# Mutating a minibinder against a thioesterase

Our target is a thioesterase: MTASSAPETAQHSPDPRATSPGLDYIRERGLGALADRMGIEVVEFERDRAVATMPVEGNTQPVMLLHGGAYVVLGETLGSMHANFVAPEGHVAVGIDINATHTGSATSGVVTGVCTPIKLGRSITVHEIVVSDDQGRRCSTVRITNFYKRVG

The starting minibinder is: GESEAEAQAGFQAWLDALVEFDDPDDDEEKKQKVADAFDDLLDKLTSVSQLQALENLIEFMYEDADDNAELYKDLLEKVRDALEEAQQ

Predicted complex (target, then binder):
Amino acid sequence: MTASSAPETAQHSPDPRATSPGLDYIRERGLGALADRMGIEVVEFERDRAVATMPVEGNTQPVMLLHGGAYVVLGETLGSMHANFVAPEGHVAVGIDINATHTGSATSGVVTGVCTPIKLGRSITVHEIVVSDDQGRRCSTVRITNFYKRVG
Amino acid sequence: GESEAEAQAGFQAWLDALVEFDDPDDDEEKKQKVADAFDDLLDKLTSVSQLQALENLIEFMYEDADDNAELYKDLLEKVRDALEEAQQ
Repeated sequence: MTASSAPETAQHSPDPRATSPGLDYIRERGLGALADRMGIEVVEFERDRAVATMPVEGNTQPVMLLHGGAYVVLGETLGSMHANFVAPEGHVAVGIDINATHTGSATSGVVTGVCTPIKLGRSITVHEIVVSDDQGRRCSTVRITNFYKRVG
Repeated sequence: GESEAEAQAGFQAWLDALVEFDDPDDDEEKKQKVADAFDDLLDKLTSVSQLQALENLIEFMYEDADDNAELYKDLLEKVRDALEEAQQ
């Protein structure tokens, strides 16, 4: 009945963000092999906001700046995961448009992407992801549009 | 000349109208704006490959649609007509 001697406290964080339904969703679903290989880590995941980090090291272009495509992968990961989190039962969210404007460069450390749903419609979602370097300077703004598609 | 920039702007305008129409509260005025923006977009697409890509997107959205199937069917007919004209 309750005779377990397992140390449950070692698996349970007192941080409220660590036990949120959104973070549980991320832990159960995972981010996929590409995002995992790039070191993307989701640190907040709520209905009105999602946040993830990504290291610059290992994701650079030939002259050692964070690859422009890496910002897009970070944005796609956050926007797509959030769209699927809020999708109606029996549906998945499929990206139909993504764009990014790169206005800064990251050379080291960790970038942070902050994802905000701009529109959560009946069949279409729009998310904005602002990616900043570890000094808080904006490096990229990503916008992704997803379309809900029935599974099956 | 500037046709690629015009096509991109037209696509974005159509997508914005569609996002606005995809509200829970149906609105015939917003539905008409989607159709009008699509017509404007089609006027800016001059290549068969652009029209085919747009047709593929509309087919994807129409296929097994729960909502807005009539709208997507109408848009699909429009892009198919434009394709036929472009191939003559």

Every structure and binding outcome I describe is a computer prediction, not a measurement.

## P24E and F60V

As a result of P24E and F60V, predicted affinity is lost. The binder's Phe60, on helix 3, rests against the target's Val94 and Lys149, whereas the smaller valine holds neither. Loop residue 24 hardly engages the target in either form, so I suspect the missing ring. The starting design remains the current lead.

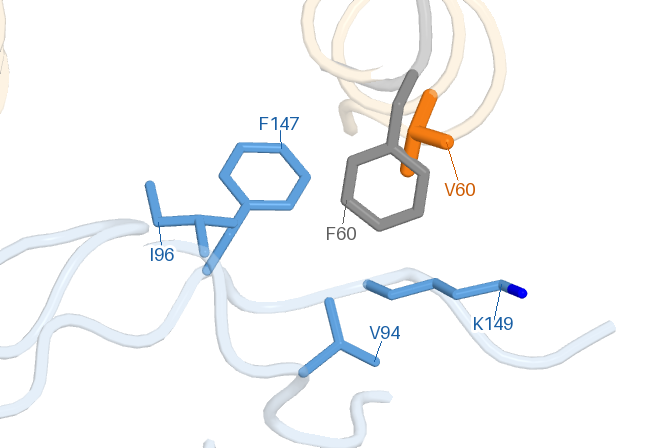
F60V, with the old side chain in gray, the new in orange, and the target's Val94, Ile96, Phe147 and Lys149 in blue. Dashes in these pictures mark polar contacts in a single prediction; some don't hold up in repeat predictions, and the text doesn't count them.

## D23N, F60A and N68Y

I'd call this trial a loser for predicted binding. Alanine gives up the contacts at position 60, and neutral Asn23 cannot keep the aspartate's salt bridge to the target's Lys119. Tyr68, like the asparagine before it, only grazes the target. We keep none of them.

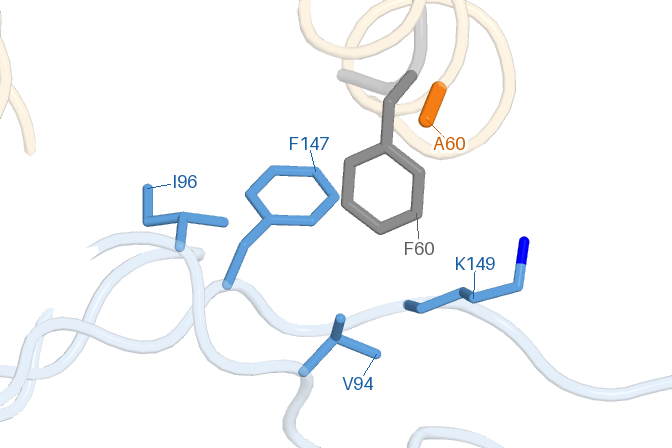
F60A beside the target's Val94, Phe147 and Lys149.

## D25P and D64S

There is reason to expect that D25P and D64S make binding stronger. At the end of helix 3, Asp64 has no lasting contact, but serine settles against the target's Phe147 and Lys149. A small, neutral side chain plausibly suits that aromatic neighbor better. Pro25 only brushes the target's Arg122, though it may stiffen the binder's loop, where Pro24 now meets that arginine. This becomes the current lead.

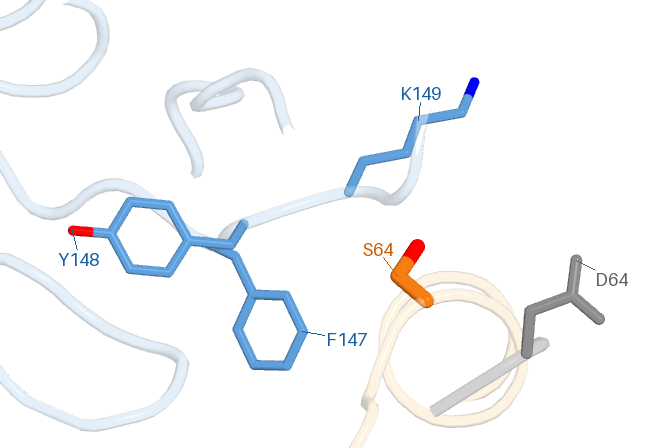
D64S near the target's Phe147, Tyr148 and Lys149, with the old binder overlaid on the new pose.

## E20I, P24Y and F60V

With these mutations, predicted affinity is neither gained nor lost. Ile20 drops a salt bridge to the target's Lys119, Tyr24 leaves Arg122, and Val60 retains only Lys149. New contacts elsewhere, including the binder's Leu15 against the target's Ile96, may compensate. The current lead stands.

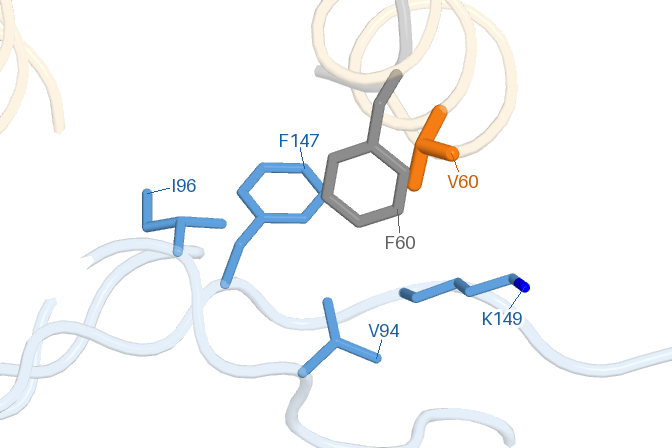
F60V with the target's Val94, Phe147 and Lys149.

## L18F and D66Q

I'd call this pair a heavy loser for modelled binding. The binder's loop residue Asp66 makes a salt bridge to the target's Arg150 and a hydrogen bond to His91, and neutral glutamine loses both. On helix 1, Phe18 keeps the target's Ile124 and adds Phe147, so the lost charge seems the likelier cause, though added bulk could matter too.

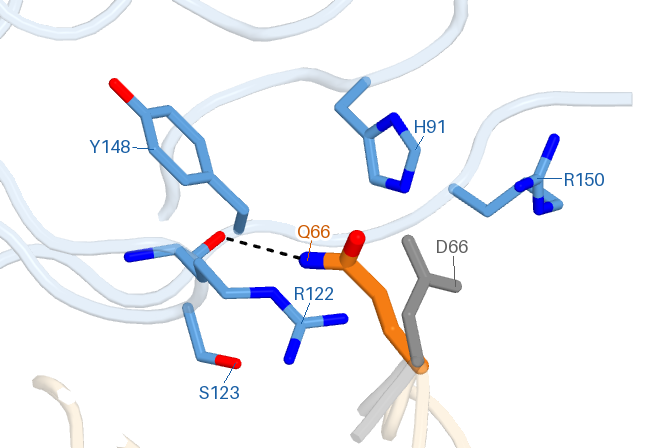
D66Q near the target's His91 and Arg150.

## F11Y, F60M and A65D

We can expect stronger binding from this trio. Flexible Met60 stays against the target's Phe147 and Lys149 but releases Val94. Tyr11 loses contact with the target's Asp97, and Asp65 only skims the surface. These local changes don't explain the gain, although the binder's Val19, Asp22 and Ser64 each add a hydrogen bond. All three mutations enter the current lead.

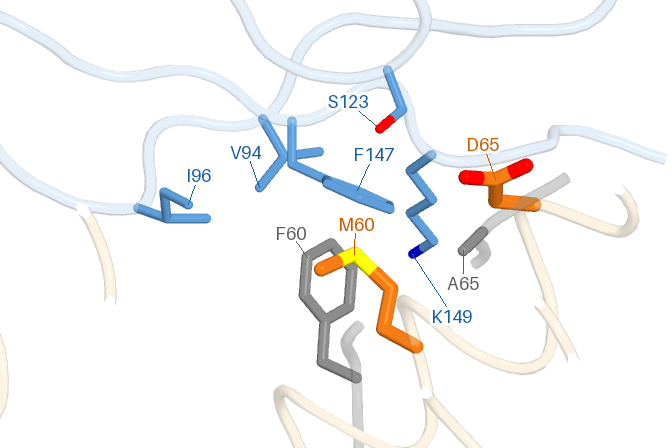
F60M and A65D with the target's Val94, Ser123, Phe147 and Lys149.

## S64Q and Y72V

As a result of S64Q and Y72V, much predicted affinity is lost. Ser64 nestles among the target's Phe147, Lys149 and Arg150 and hydrogen-bonds to the Arg150 backbone. Glutamine, perhaps too long for that space, keeps almost none of this. On helix 4, Val72 gives up only a faint contact with Phe147.

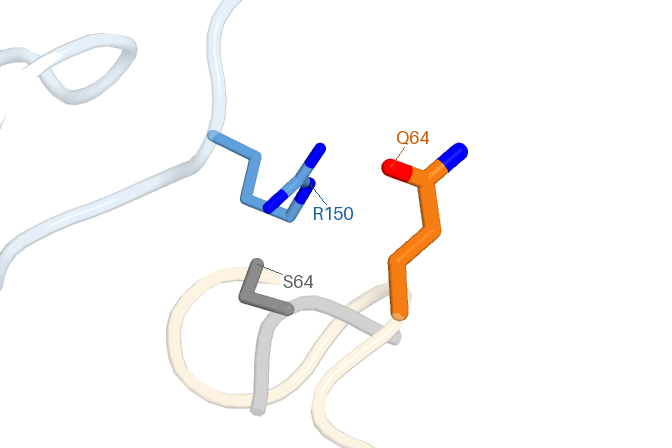
S64Q beside the target's Arg150, with the old binder overlaid on the new pose.

## L15I, M61W and D67W

I'd call these big losers, together, for predicted binding. Trp67 replaces a salt bridge to the target's Arg122 with simple packing, and Ile15 keeps Ile96 but loses Asp97. Trp61 reaches the target's Ile96 while the binder's Leu57 leaves it, which may reflect crowding.

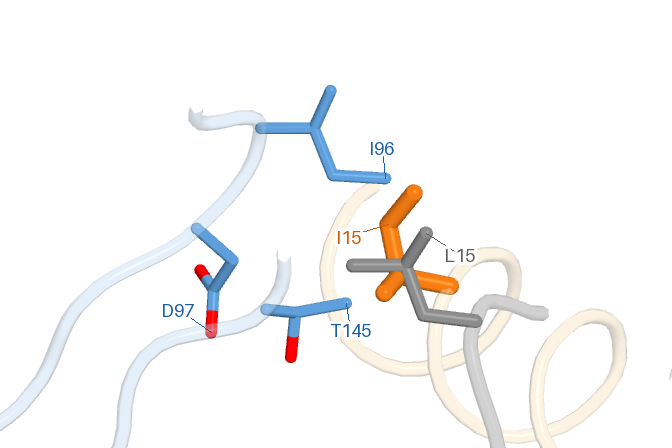
L15I facing the target's Ile96, Asp97 and Thr145.

## M60F, S64A and D66E

There is reason to expect weaker binding here. Phenylalanine at 60 touches more of the target, adding Val94 and Ile96. But Ala64 has no hydroxyl to offer the backbone of the target's Arg150, and Glu66, despite its charge, loses the salt bridge to that residue. I infer that precise polar geometry outweighs the extra packing.

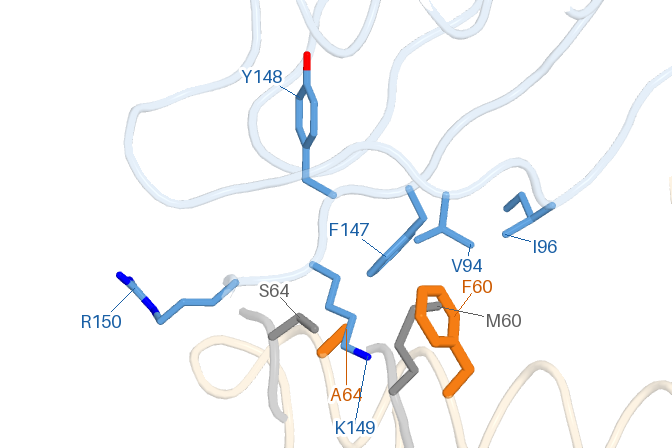
S64A and M60F with the target's Val94, Ile96, Phe147, Lys149 and Arg150.

## L15N, M61F and Y72S

With these changes, predicted affinity falls sharply. In the current lead, Leu15 lies against the target's Ile96 and Asp97, and Met61 against Phe147. The mutant cannot be placed reliably, so we have no new contacts to read. Polar residues at 15 and 72 might undermine the interface or the binder's own fold.

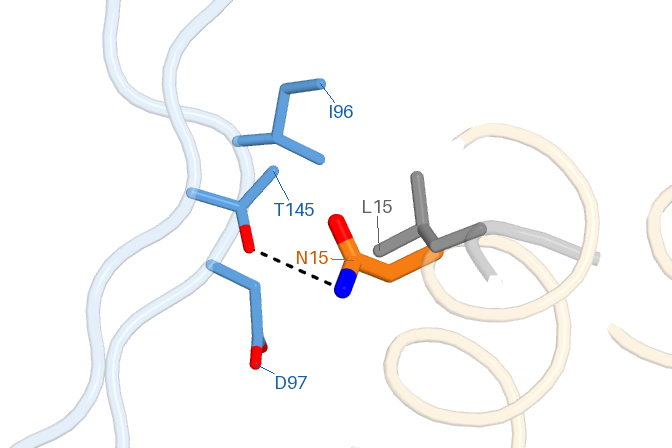
L15N with the target's Ile96, Asp97 and Thr145.

## L15T, E20K and D22T

I'd call this trial another large loss for computed binding. Asp22, at the end of helix 1, hydrogen-bonds to the backbone of the target's Arg122, Ser123 and Ile124. Threonine is unlikely to replace that carboxylate, Thr15 offers less hydrophobic surface, and Lys20 could repel the target's Lys119. Without a trustworthy model of the complex, these remain guesses.

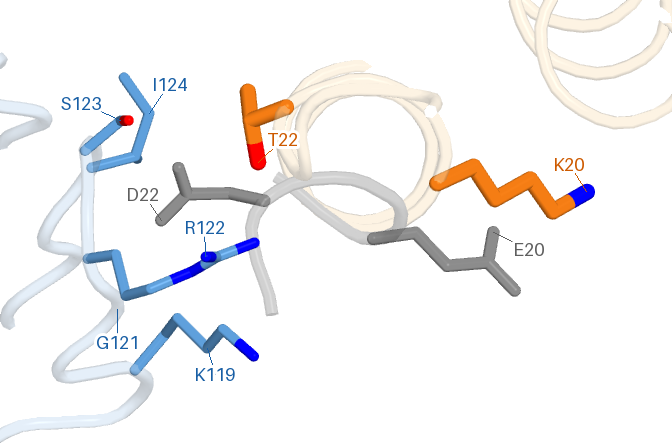
D22T and E20K with the target's Lys119, Arg122, Ser123 and Ile124.

## D23W, S64Y and D66N

We should expect much weaker binding from this set. Again the binder's placement is uncertain. Still, Ser64 and Asp66 both hold the target's Arg150 in the current lead, and here one becomes bulky and the other neutral. Trp23 also adds a large ring where aspartate meets the target's Lys119.

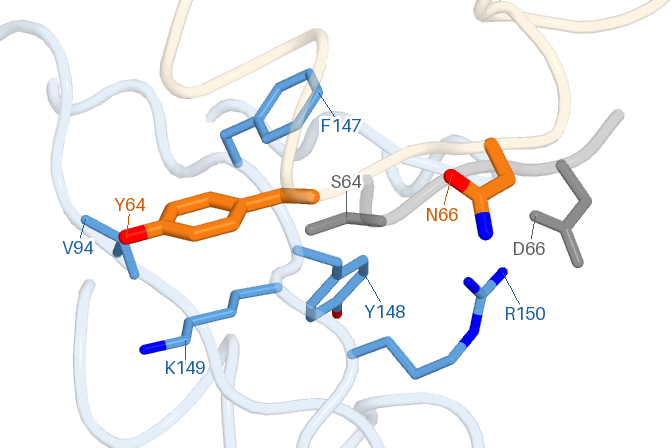
S64Y and D66N with the target's Phe147, Lys149 and Arg150.

## L15K, V19E and E63Q

As a result of these mutations, modelled affinity drops steeply. Lys15 does form a salt bridge with the target's Asp97, and Gln63 preserves a backbone hydrogen bond to Arg150. Glu19, however, loses valine's contact with the target's Val126. Putting charges at two hydrophobic positions probably costs more in shed water than a salt bridge repays.

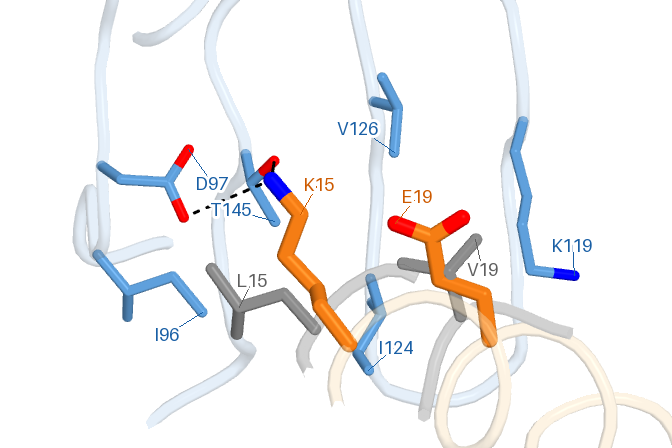
V19E and L15K with the target's Asp97, Lys119, Val126 and Thr145.

## D23L and M60I

I'd call D23L with M60I a loser for predicted binding. Leu23 trades contact with the target's Lys119 for a backbone hydrogen bond to Arg122, while Ile60 meets the same residues as methionine. The contacts offer no clear explanation.

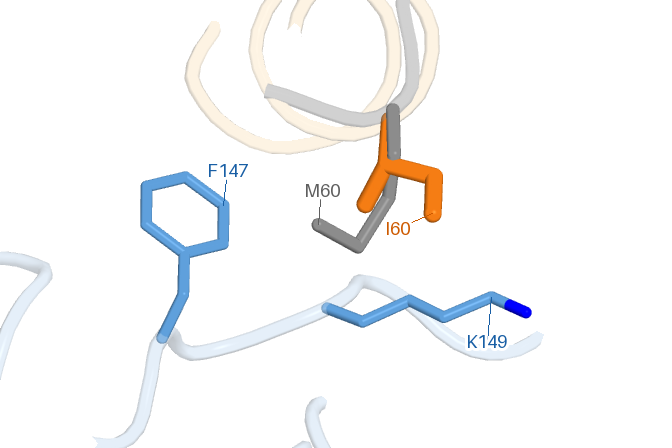
M60I against the target's Phe147 and Lys149.

## M60L, E63A and Y72L

There is reason to expect that this combination makes binding far weaker. Leu60 and Ala63 keep their predecessors' contacts, and Leu72 loses only a glancing one with the target's Phe147. Elsewhere, the binder's Val19 and Ser64 each lose a backbone hydrogen bond. That seems little for such a drop, so Tyr72 may help support the fold.

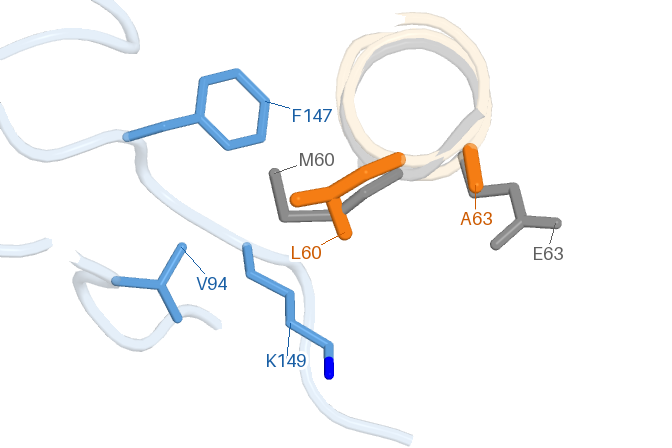
M60L and E63A near the target's Val94, Phe147 and Lys149.

## Q8T, Q12D and L18W

With these helix 1 mutations, a great deal of predicted affinity is lost. Asp12 puts a negative charge close to the target's Asp97, which likely repels it, and Thr8 loses a light touch there. Trp18 still meets the target's Ile124, but the binder's Asp22 no longer rests against it, perhaps because the large ring intrudes.

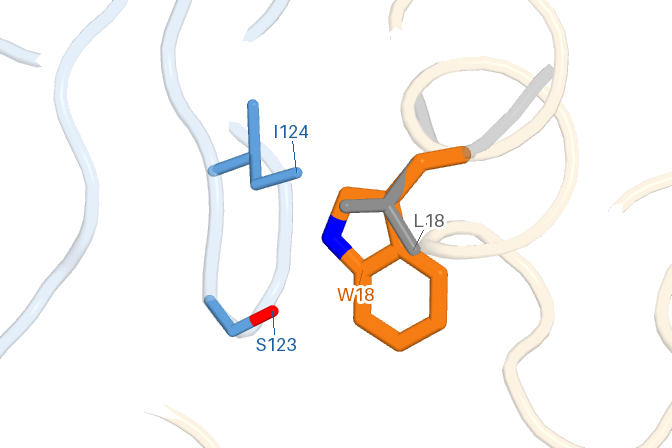
L18W beside the target's Ser123 and Ile124.

## N68L

I'd call N68L a winner for predicted binding, and as a lone mutation it earns the credit. Asn68 has no stable contact, whereas leucine lies against the target's Arg122, plausibly along its hydrocarbon stem. The binder's Asp22 gains a salt bridge and a backbone hydrogen bond to that arginine, although two hydrogen bonds elsewhere disappear. We carry N68L forward.

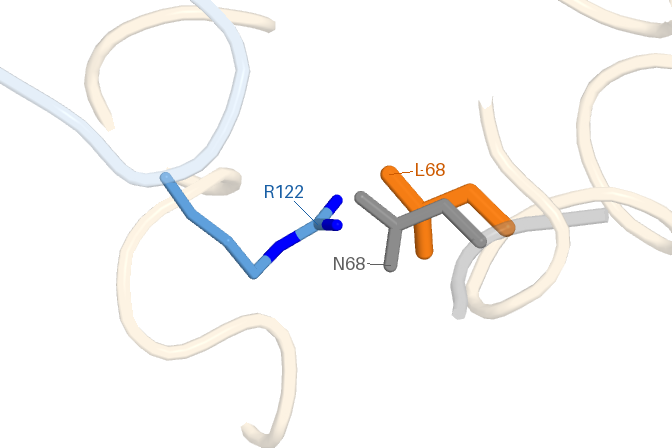
N68L beside the target's Arg122.

## F11Y, D25P, F60M, D64S, A65D and N68L together

The best design overall carries these six mutations and is predicted to bind far better than the start, with a confidently modelled interface.

Its sequence is: GESEAEAQAGYQAWLDALVEFDDPPDDEEKKQKVADAFDDLLDKLTSVSQLQALENLIEMMYESDDDLAELYKDLLEKVRDALEEAQQ

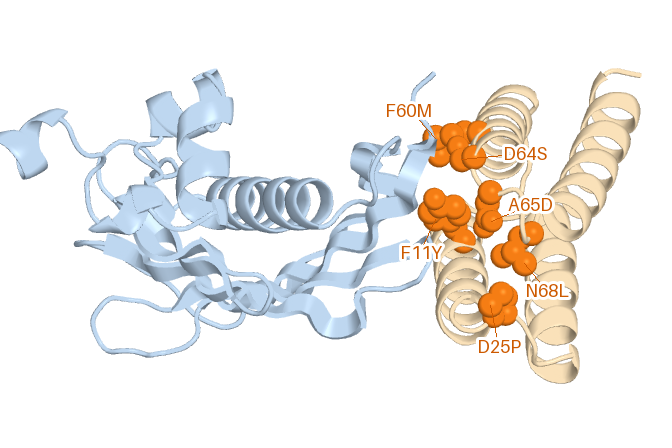
The final complex, with the target in pale blue, the binder in pale orange and mutated side chains as orange spheres.

So what does this target want? The predictions favor hydrophobic side chains along its strands: binder Leu18 and Val19 at Ile124, Leu57 at Ile96, and Met60 and Met61 at Phe147. Nearby, Leu15 rests on the target's Asp97, while Gln8 and Tyr11 supply hydrogen bonds.

They also favor acids around the target's two interface arginines. Arg122 pairs with the binder's Asp22, Asp65 and Asp67 and is flanked by nonpolar Pro25 and Leu68, while Asp22 also holds that target loop's backbone. Arg150 pairs with the binder's Asp66, and small, polar Ser64 reaches its backbone.

The predictions disfavor polar or charged residues at binder positions 15 and 19, bulk at 18, 61 and 64, an acid beside the target's Asp97, and replacing Asp22, Asp66, Asp67 or Tyr72. Each of those warnings comes from mutations made in combination, so treat it as an inference.